Nanobody variants against an endolysin

Target endolysin: MAQVTAEQLRILAPGVKSVKRIDNLVQALNLAAMTCGIANTPRRLRYFLAQCAHESRDFTRVEESLYYTDPKRVVSIFKSGFDLNRNGVADADEIEFAKGYLRNPEKLANRAYANRFGNGDEASGDGWRYRGSGFIMLTFKDNFRAISRRIYKDDRLVDQPELLRNTDSFYGPAMSAGYFWMDKGLNALADADQFTRVSQIIQGDTSTVKERLDYLRRANALVF

Starting nanobody (VHH): QVQLQESGGGLVQPGGSLRLSCAASGSTSDIILMGWYRQVPGKERELVATISRDDVKLFADSARGRFTISRGNAKNTVYLQMNNLKPEDTAVYYCWSFDVLVSSPSTWGQGTQVTVSS

Modelled complex:
């Protein structure tokens, strides 16, 4: 069974040096890899660590940034909350409306994620509660409930969503990444040496494949 | 609060064996992992072995093939069987637990000295 050490993780993802509880991070990553069949081969583990490192900025981020300063970007990114006429094009009224959500992550999250995938309305606060969390930025109440049943065998993440953002244990961040990986069939793609395809499944396109390959190159230098 | 109590350390000759025990008490229902780290003075603690609630076991390369880890009938007791001990195994061995529902998930025992005389 392949496993990673803190020293090896520092080589693969140099920014991890700023992580306060790196030994807990390493334990959680190895547990997720063992649980989800990722530890069965060095290649699976290399792929997993490379992709997670990219997604999480070297494991330093366990939640999405919702701090925006440009209302055009807000309308472009969060169409469900800000495309007011439903035409798919940002217009002047939508841009002006988005100005009220700048520099306020909680307010933006509650607008952007309202009434989707089990979230209540903007007033419920569910957008903020179930914002993108963990290494793979899992979002929305229904997804928190589903992953809670995978990780904990109960619905605790509905009442304690902060567990997916916990950097004392890293258990939620690591286990949600492991189950996402397993459920998307990424182990089989790693076995088939399909790193670009794995990147596409995680991101939805191929625009960052070169950056992800840099992580993989560093991971390939390690003996697990 | 979780409390960990180690036992079983001591002095042993090279090639010998020791069995370490660790009992967890207190609020143990959300402990996901238990195991052992060791520390040589002036160095960082290093993993020796861990065992999950689902019996998933991890070993450091230095321990693989020589050490075994198991869970007792009480479920909150963990054993480290150390065989073919070498002088480089000399260290303080710490029992460790990992509880996912508290803000400080790692709990450490007081440590037990293992000395392999050369």
């Amino acid at each position: 069974m392949a496993q990673v050490t803190a020293e090896q993780l520092r080589i693969l993802a140099p920014g991890v040096k700023s992580v306060k509880r790196i030994d807990n991070l390493v334990q959680a990553l190895n547990l997720a890899a063992m649980t989800c069949g990722i530890a069965n081969t060095p290649r699976r583990l290399r792929y997993f660590l490379a992709q997670c490192a990219h997604e999480s900025r070297d494991f330093t981020r366990v939640e999405e940034s919702l701090y925006y300063t440009d209302p055009k970007r807000v309308v472009s990114i969060f169409k469900s909350g800000f495309d007011l006429n439903r035409n798919g094009v940002a217009d002047a009224d939508e841009i002006e409306f988005a100005k009220g959500y700048l520099r306020n992550p909680e307010k933006l999250a509650n607008r952007a994620y309202a009434n989707r995938f089990g979230n209540g309305d903007e007033a419920s606060g569910d957008g903020w509660r179930y914002r993108g969390s963990g290494f793979i930025m899992l979002t929305f109440k229904d997804n928190f409930r589903a992953i809670s049943r995978r990780i904990y065998k109960d619905d605790r993440l509905v009442d304690q969503p902060e567990l997916l953002r916990n950097t004392d244990s890293f258990y939620g961040p690591a286990m949600s990444a492991g189950y996402f990986w397993m459920d998307k069939g990424l182990n089989a793609l790693a076995d088939a040496d399909q790193f670009t395809r794995v990147s596409q499944i995680i991101q939805g396109d191929t625009s960052t494949v070169k950056e992800r390959l840099d992580y993989l190159r560093r991971a390939n230098a390690l003996v697990f | 609060q979780v409390q960990l109590q180690e036992s079983g350390g001591g002095l042993v000759q090279p090639g010998g064996s020791l069995r370490l025990s660790c009992a967890a008490s207190g609020s143990t229902s959300d402990i996901i992992l238990m195991g052992w780290y060791r520390q040589v003075p002036g160095k960082e603690r290093e993993l020796v072995a861990t065992i999950s609630r689902d019996d998933v076991k991890l070993f450091a390369d230095s321990a693989r093939g020589r050490f075994t880890i198991s869970r007792g009938n009480a479920k909150n007791t963990v054993y480290l069987q150390m065989n073919n001990l070498k002088p480089e195994d000399t260290a303080v061995y710490y029992c460790w637990s990992f509880d996912v529902l508290v803000s400080s998930p790692s709990t450490w025992g007081q440590g037990t000295q293992v000395t392999v005389s050369s």

The site on the endolysin comprises helical residues, including Asn24, Gln27, Leu31, Met34, Arg156, Leu163 and Tyr171, and loop residues such as Gln3, Asp168 and Ser169. The starting binder reaches it with all three CDR loops and framework Tyr37. Numbering is sequential along each chain and follows no antibody scheme.

All structures and binding outcomes here are predictions, untested by experiment. Each variant is made from the running best, initially the starting nanobody, and compared with it.

1. I32V shortens a CDR1 side chain lying against target Tyr171, and V56I enlarges a CDR2 side chain resting on target Met34. Predicted binding is much stronger, and both edits enter the running best. Val32 keeps Tyr171 and adds target Leu31, Ile56 covers target Met34 and Thr35, and binder Val100 now meets target Ser169. A closer fit to this largely nonpolar patch probably helps, though neither edit can be credited alone.

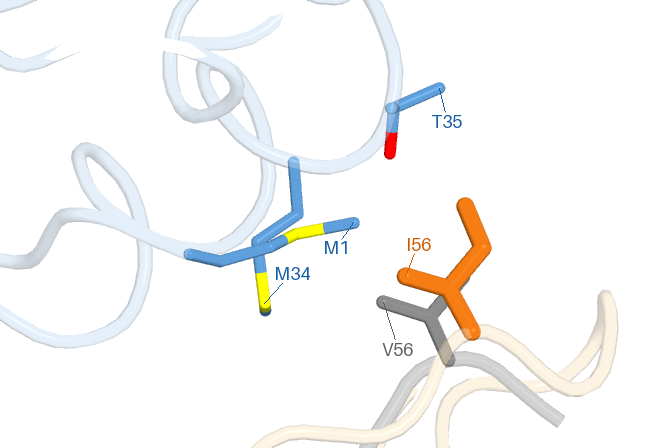
V56I beside target Met1, Met34 and Thr35, with the old side chain gray, the new one orange and target residues blue. Here and below, any dashes link polar atoms that lie close in one sampled model; some don't hold up in repeat predictions, and the text doesn't count them.

2. L33F puts an aromatic ring in place of the CDR1 leucine that touches target Leu31. The result is much weaker predicted binding. Phe33 reaches target Leu31 and Tyr171, but the pose shifts. Despite new contacts elsewhere, binder Val32 loses Leu31 and binder Ile56 leaves target Met34 and Thr35, while binder Arg53 approaches the similarly charged target Arg156. The ring seems too bulky to let its neighbours stay seated.

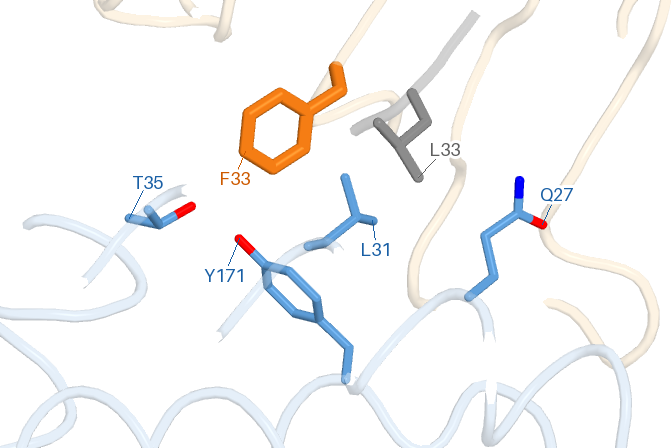
L33F with target Gln27, Leu31, Thr35 and Tyr171.

3. S106T adds a methyl group to a CDR3 serine that only grazes target Asn24. Predicted binding is essentially unchanged, so the serine stays. Thr106 forms a hydrogen bond to Asn24, which may gain little because both groups could otherwise bond to water.

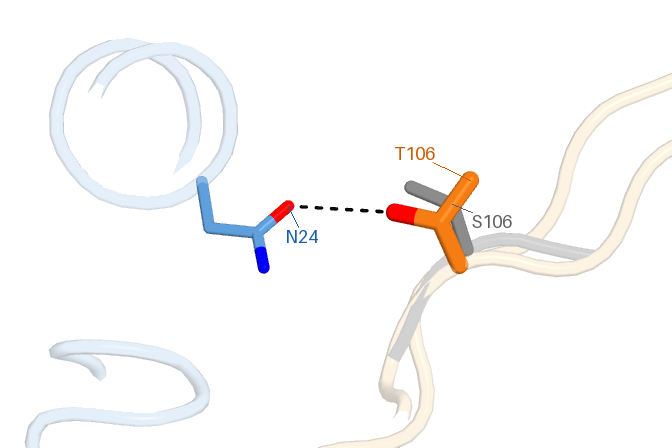
S106T next to target Asn24.

4. F98Y adds a hydroxyl to the CDR3 ring lying against target Asn24, Gln27 and Ser169. This variant is predicted to bind much more weakly. Tyr98 keeps those contacts and hydrogen-bonds to the backbone of Asn24 and Ser169. Elsewhere, binder Ser104 bonds to target Lys20 and binder Val32 loses target Leu31. The contacts do not readily explain so large a drop, although burying the hydroxyl may cost more than its bonds return.

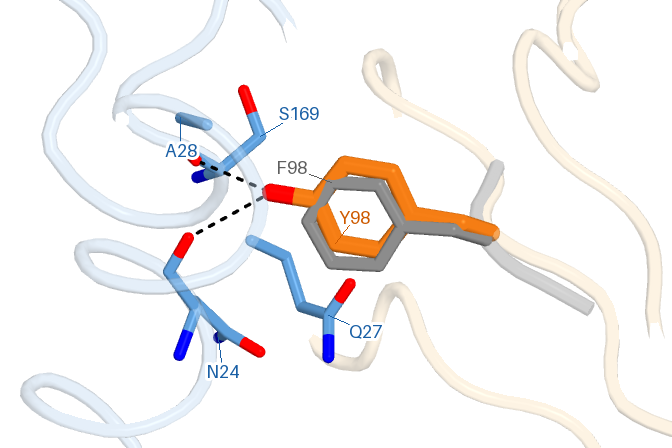
F98Y among target Asn24, Gln27, Ala28 and Ser169.

5. L33P swaps the leucine on target Leu31 for proline. Predicted binding becomes much weaker. Pro33 still touches Leu31, but in a shifted pose where binder Val32 loses target Leu31 and Tyr171, and binder Tyr37 loses its hydrogen bond to target Gln27. Proline's short reach and constrained backbone plausibly distort CDR1.

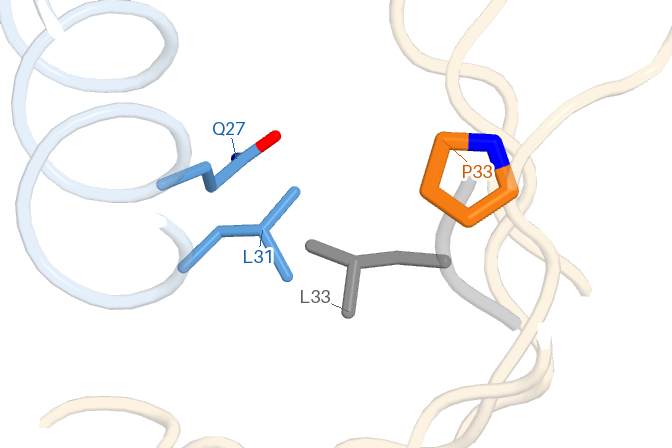
L33P beside target Gln27 and Leu31.

6. S103G and P105F both alter CDR3, where Ser103 makes a backbone hydrogen bond with target Arg21 and Pro105 sits against target Asn24, Asp168 and Ser169. Together they make predicted binding much weaker. The binder cannot be placed reliably, so its new contacts are unknown. Adding glycine while removing proline may loosen the loop, and the phenyl ring may not fit.

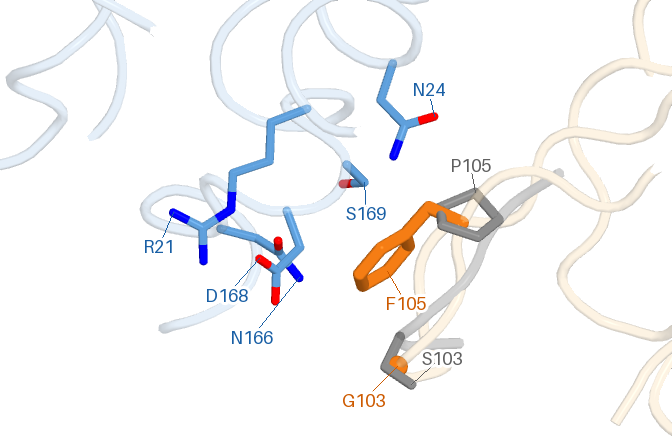
P105F and S103G with target Arg21, Asn24, Asn166, Asp168 and Ser169.

7. L33F replaces the leucine on target Leu31, while L58D replaces a CDR2 leucine touching target Gln3 and Met34. Predicted binding is far weaker, and no dependable pose emerges. L33F is already damaging alone, so the aspartate's share is unclear, though a charge is probably a poor partner for methionine.

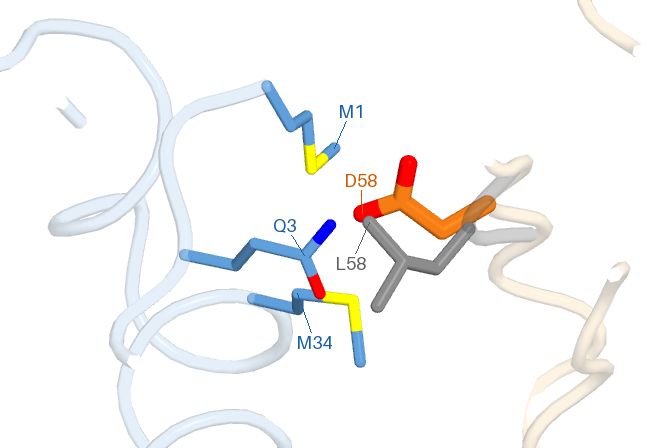
L58D near target Met1, Gln3 and Met34, with the variant laid onto the earlier design's pose.

8. I56M changes the residue covering target Met34 and Thr35, and F98G removes the ring against target Asn24, Gln27 and Ser169. Much weaker predicted binding follows, with the binder's position uncertain. Losing the ring probably leaves a gap in the interface, but the methionine's effect cannot be separated out.

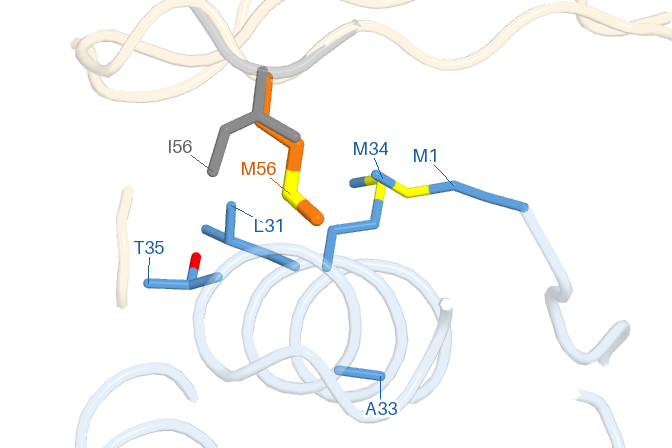
I56M near target Leu31, Met34 and Thr35, with the variant laid onto the earlier design's pose.

9. S103L and S104Y enlarge neighbouring CDR3 serines, the first joined to target Arg21 by a backbone hydrogen bond and the second just brushing it. The pair gives far weaker predicted binding. There is no trustworthy pose to explain why, though large side chains may suit this polar edge poorly.

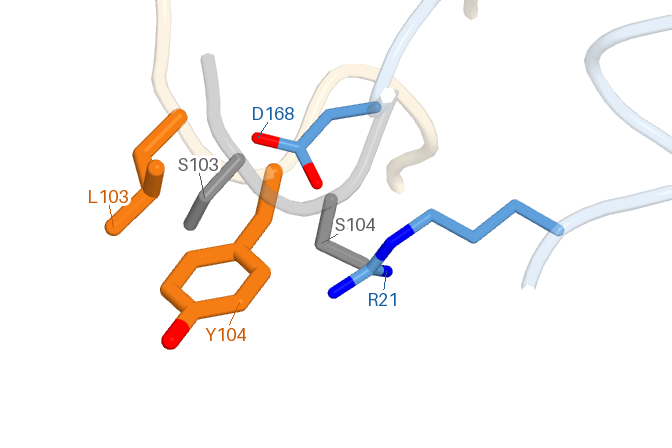
S103L and S104Y with target Arg21 and Asp168.

10. V100S makes a CDR3 residue on target Ser169 and Tyr171 polar, and S103R replaces the serine with the backbone bond to target Arg21. Predicted binding is much weaker. The binder adopts a different pose, in which Ser100 has no stable partner and Arg103 forms a salt bridge with target Glu55, outside the original site. That charge pair apparently cannot make up for the lost fit.

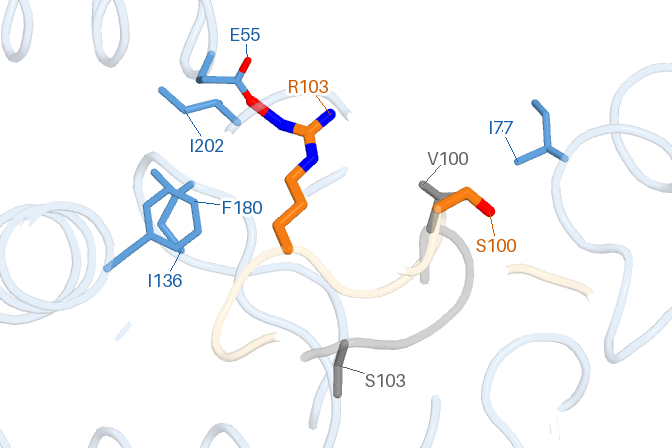
S103R and V100S with target Glu55, Ile77, Ile136, Phe180 and Ile202, the old binder laid onto the new pose.

11. S52V puts a branched, nonpolar side chain at a CDR2 position in marginal contact with target Leu31. This single edit makes predicted binding far weaker and leaves the pose unresolved. The old contact hardly explains this, but serine's small size or hydroxyl may support the loop's shape.

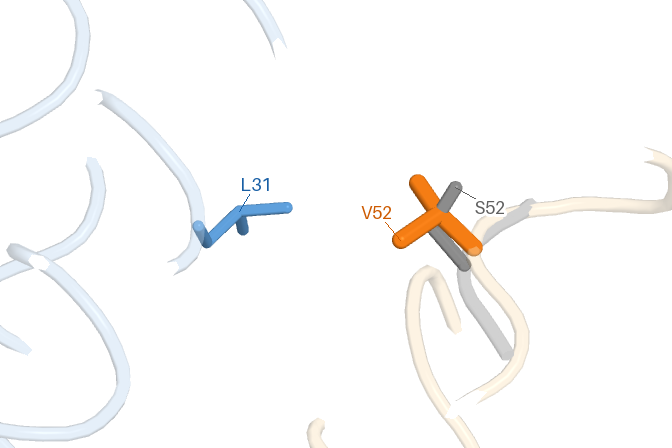
S52V beside target Leu31.

12. I56L moves the branch point of the side chain resting on target Met34 and Thr35. Predicted binding is stronger, and this variant becomes the running best. Leu56 keeps both partners, and binder Phe59 regains the backbone hydrogen bond to target Gln3 seen in the starting design. Since the two isomers are equal in size, leucine's shape probably lets CDR2 settle better.

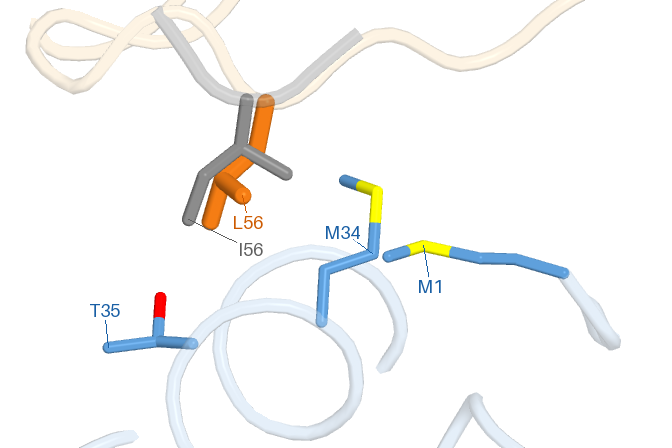
I56L with target Met1, Met34 and Thr35.

13. L58S shrinks the leucine touching target Gln3, Asn30 and Met34. Alongside it, V100L lengthens the valine that lies on target Ser169 and Tyr171 and shares a backbone hydrogen bond with Ser169. Predicted binding comes out weaker. In a different pose, Ser58 touches target Met1 and hydrogen-bonds to target Asn40, while Leu100 meets target Tyr152 and Tyr171. Either lost nonpolar contact at 58 or extra bulk at 100 could drive the move.

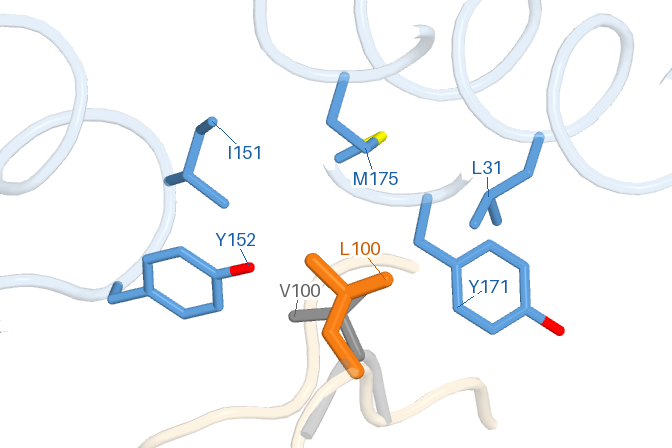
V100L near target Leu31, Tyr152 and Tyr171, with the old binder laid onto the new pose.

14. L33M replaces the leucine on target Leu31, and S103I replaces a serine that now only skims target Asp168. Weaker predicted binding results. Met33 touches target Gln27 as well as Leu31, and Ile103 remains at the fringe of Asp168. The contacts show no clear cause, though methionine's flexibility or a nonpolar group near a charge could carry a cost.

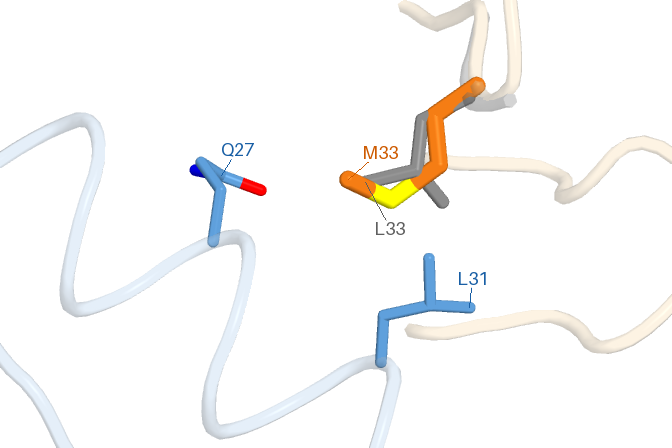
L33M beside target Gln27 and Leu31.

15. V102N makes a CDR3 residue in faint contact with target Asp168 polar. Predicted binding stays about level, and the edit is not kept. Asn102 is just as loosely engaged, suggesting that this side chain contributes little.

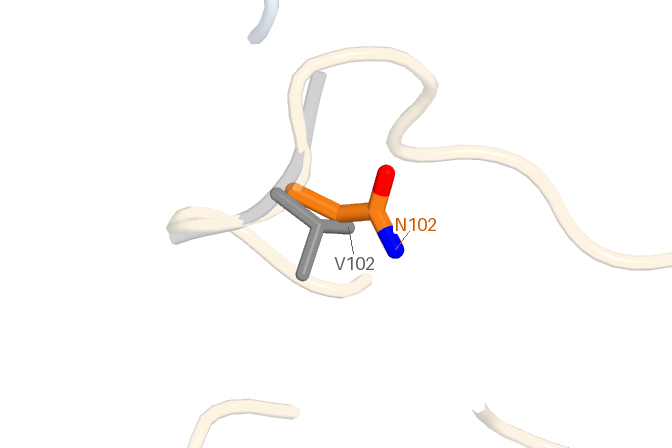
V102N, with no target residue close enough to be drawn.

The best design overall is variant 12, which carries I32V and V56L relative to the start. Its predicted binding is much stronger than the starting nanobody's, and its interface is modelled with confidence.

Final nanobody: QVQLQESGGGLVQPGGSLRLSCAASGSTSDIVLMGWYRQVPGKERELVATISRDDLKLFADSARGRFTISRGNAKNTVYLQMNNLKPEDTAVYYCWSFDVLVSSPSTWGQGTQVTVSS

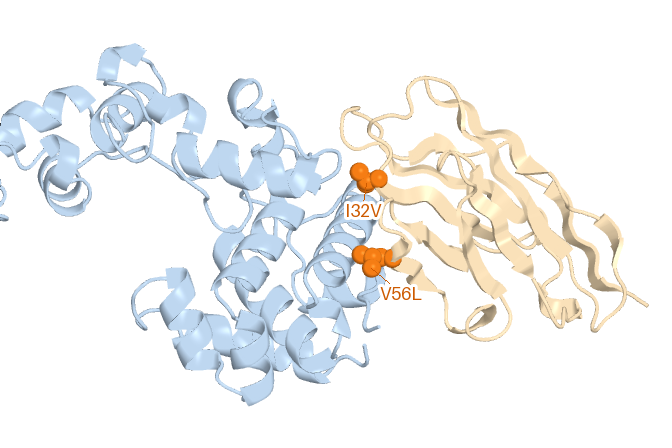
The final complex, with the target pale blue, the binder pale orange and side chains that differ from the start as orange spheres.

The predictions favor medium-sized aliphatic side chains over target Leu31, Met34, Thr35 and Tyr171. On the binder, these are Val32 and Leu33 in CDR1, Leu56 and Leu58 in CDR2, and Val100 in CDR3. Shape matters: in single edits, leucine outperforms isoleucine at 56, and both phenylalanine and proline at 33. Against target Asn24 and Ser169, they favor a plain phenyl ring at binder position 98, with Pro105 nearby. The preferences at 32, 58, 100 and 105 rest only on paired edits.

The final interface also relies on binder positions that no variant tests. Asp30 forms a salt bridge with target Arg156, Tyr37 hydrogen-bonds to target Gln27, Trp96 lies against that same glutamine, and Leu101 covers target Leu163.

Binder positions 102 and 106 accept the modest edits tried, without predicted gain. The predictions argue against valine at 52, and against the tested combinations that add bulk at 103 to 105 or put polar groups at 58 or 100. An added hydrogen bond or salt bridge is no assurance of stronger predicted binding, and every variant that moves the pose fares worse.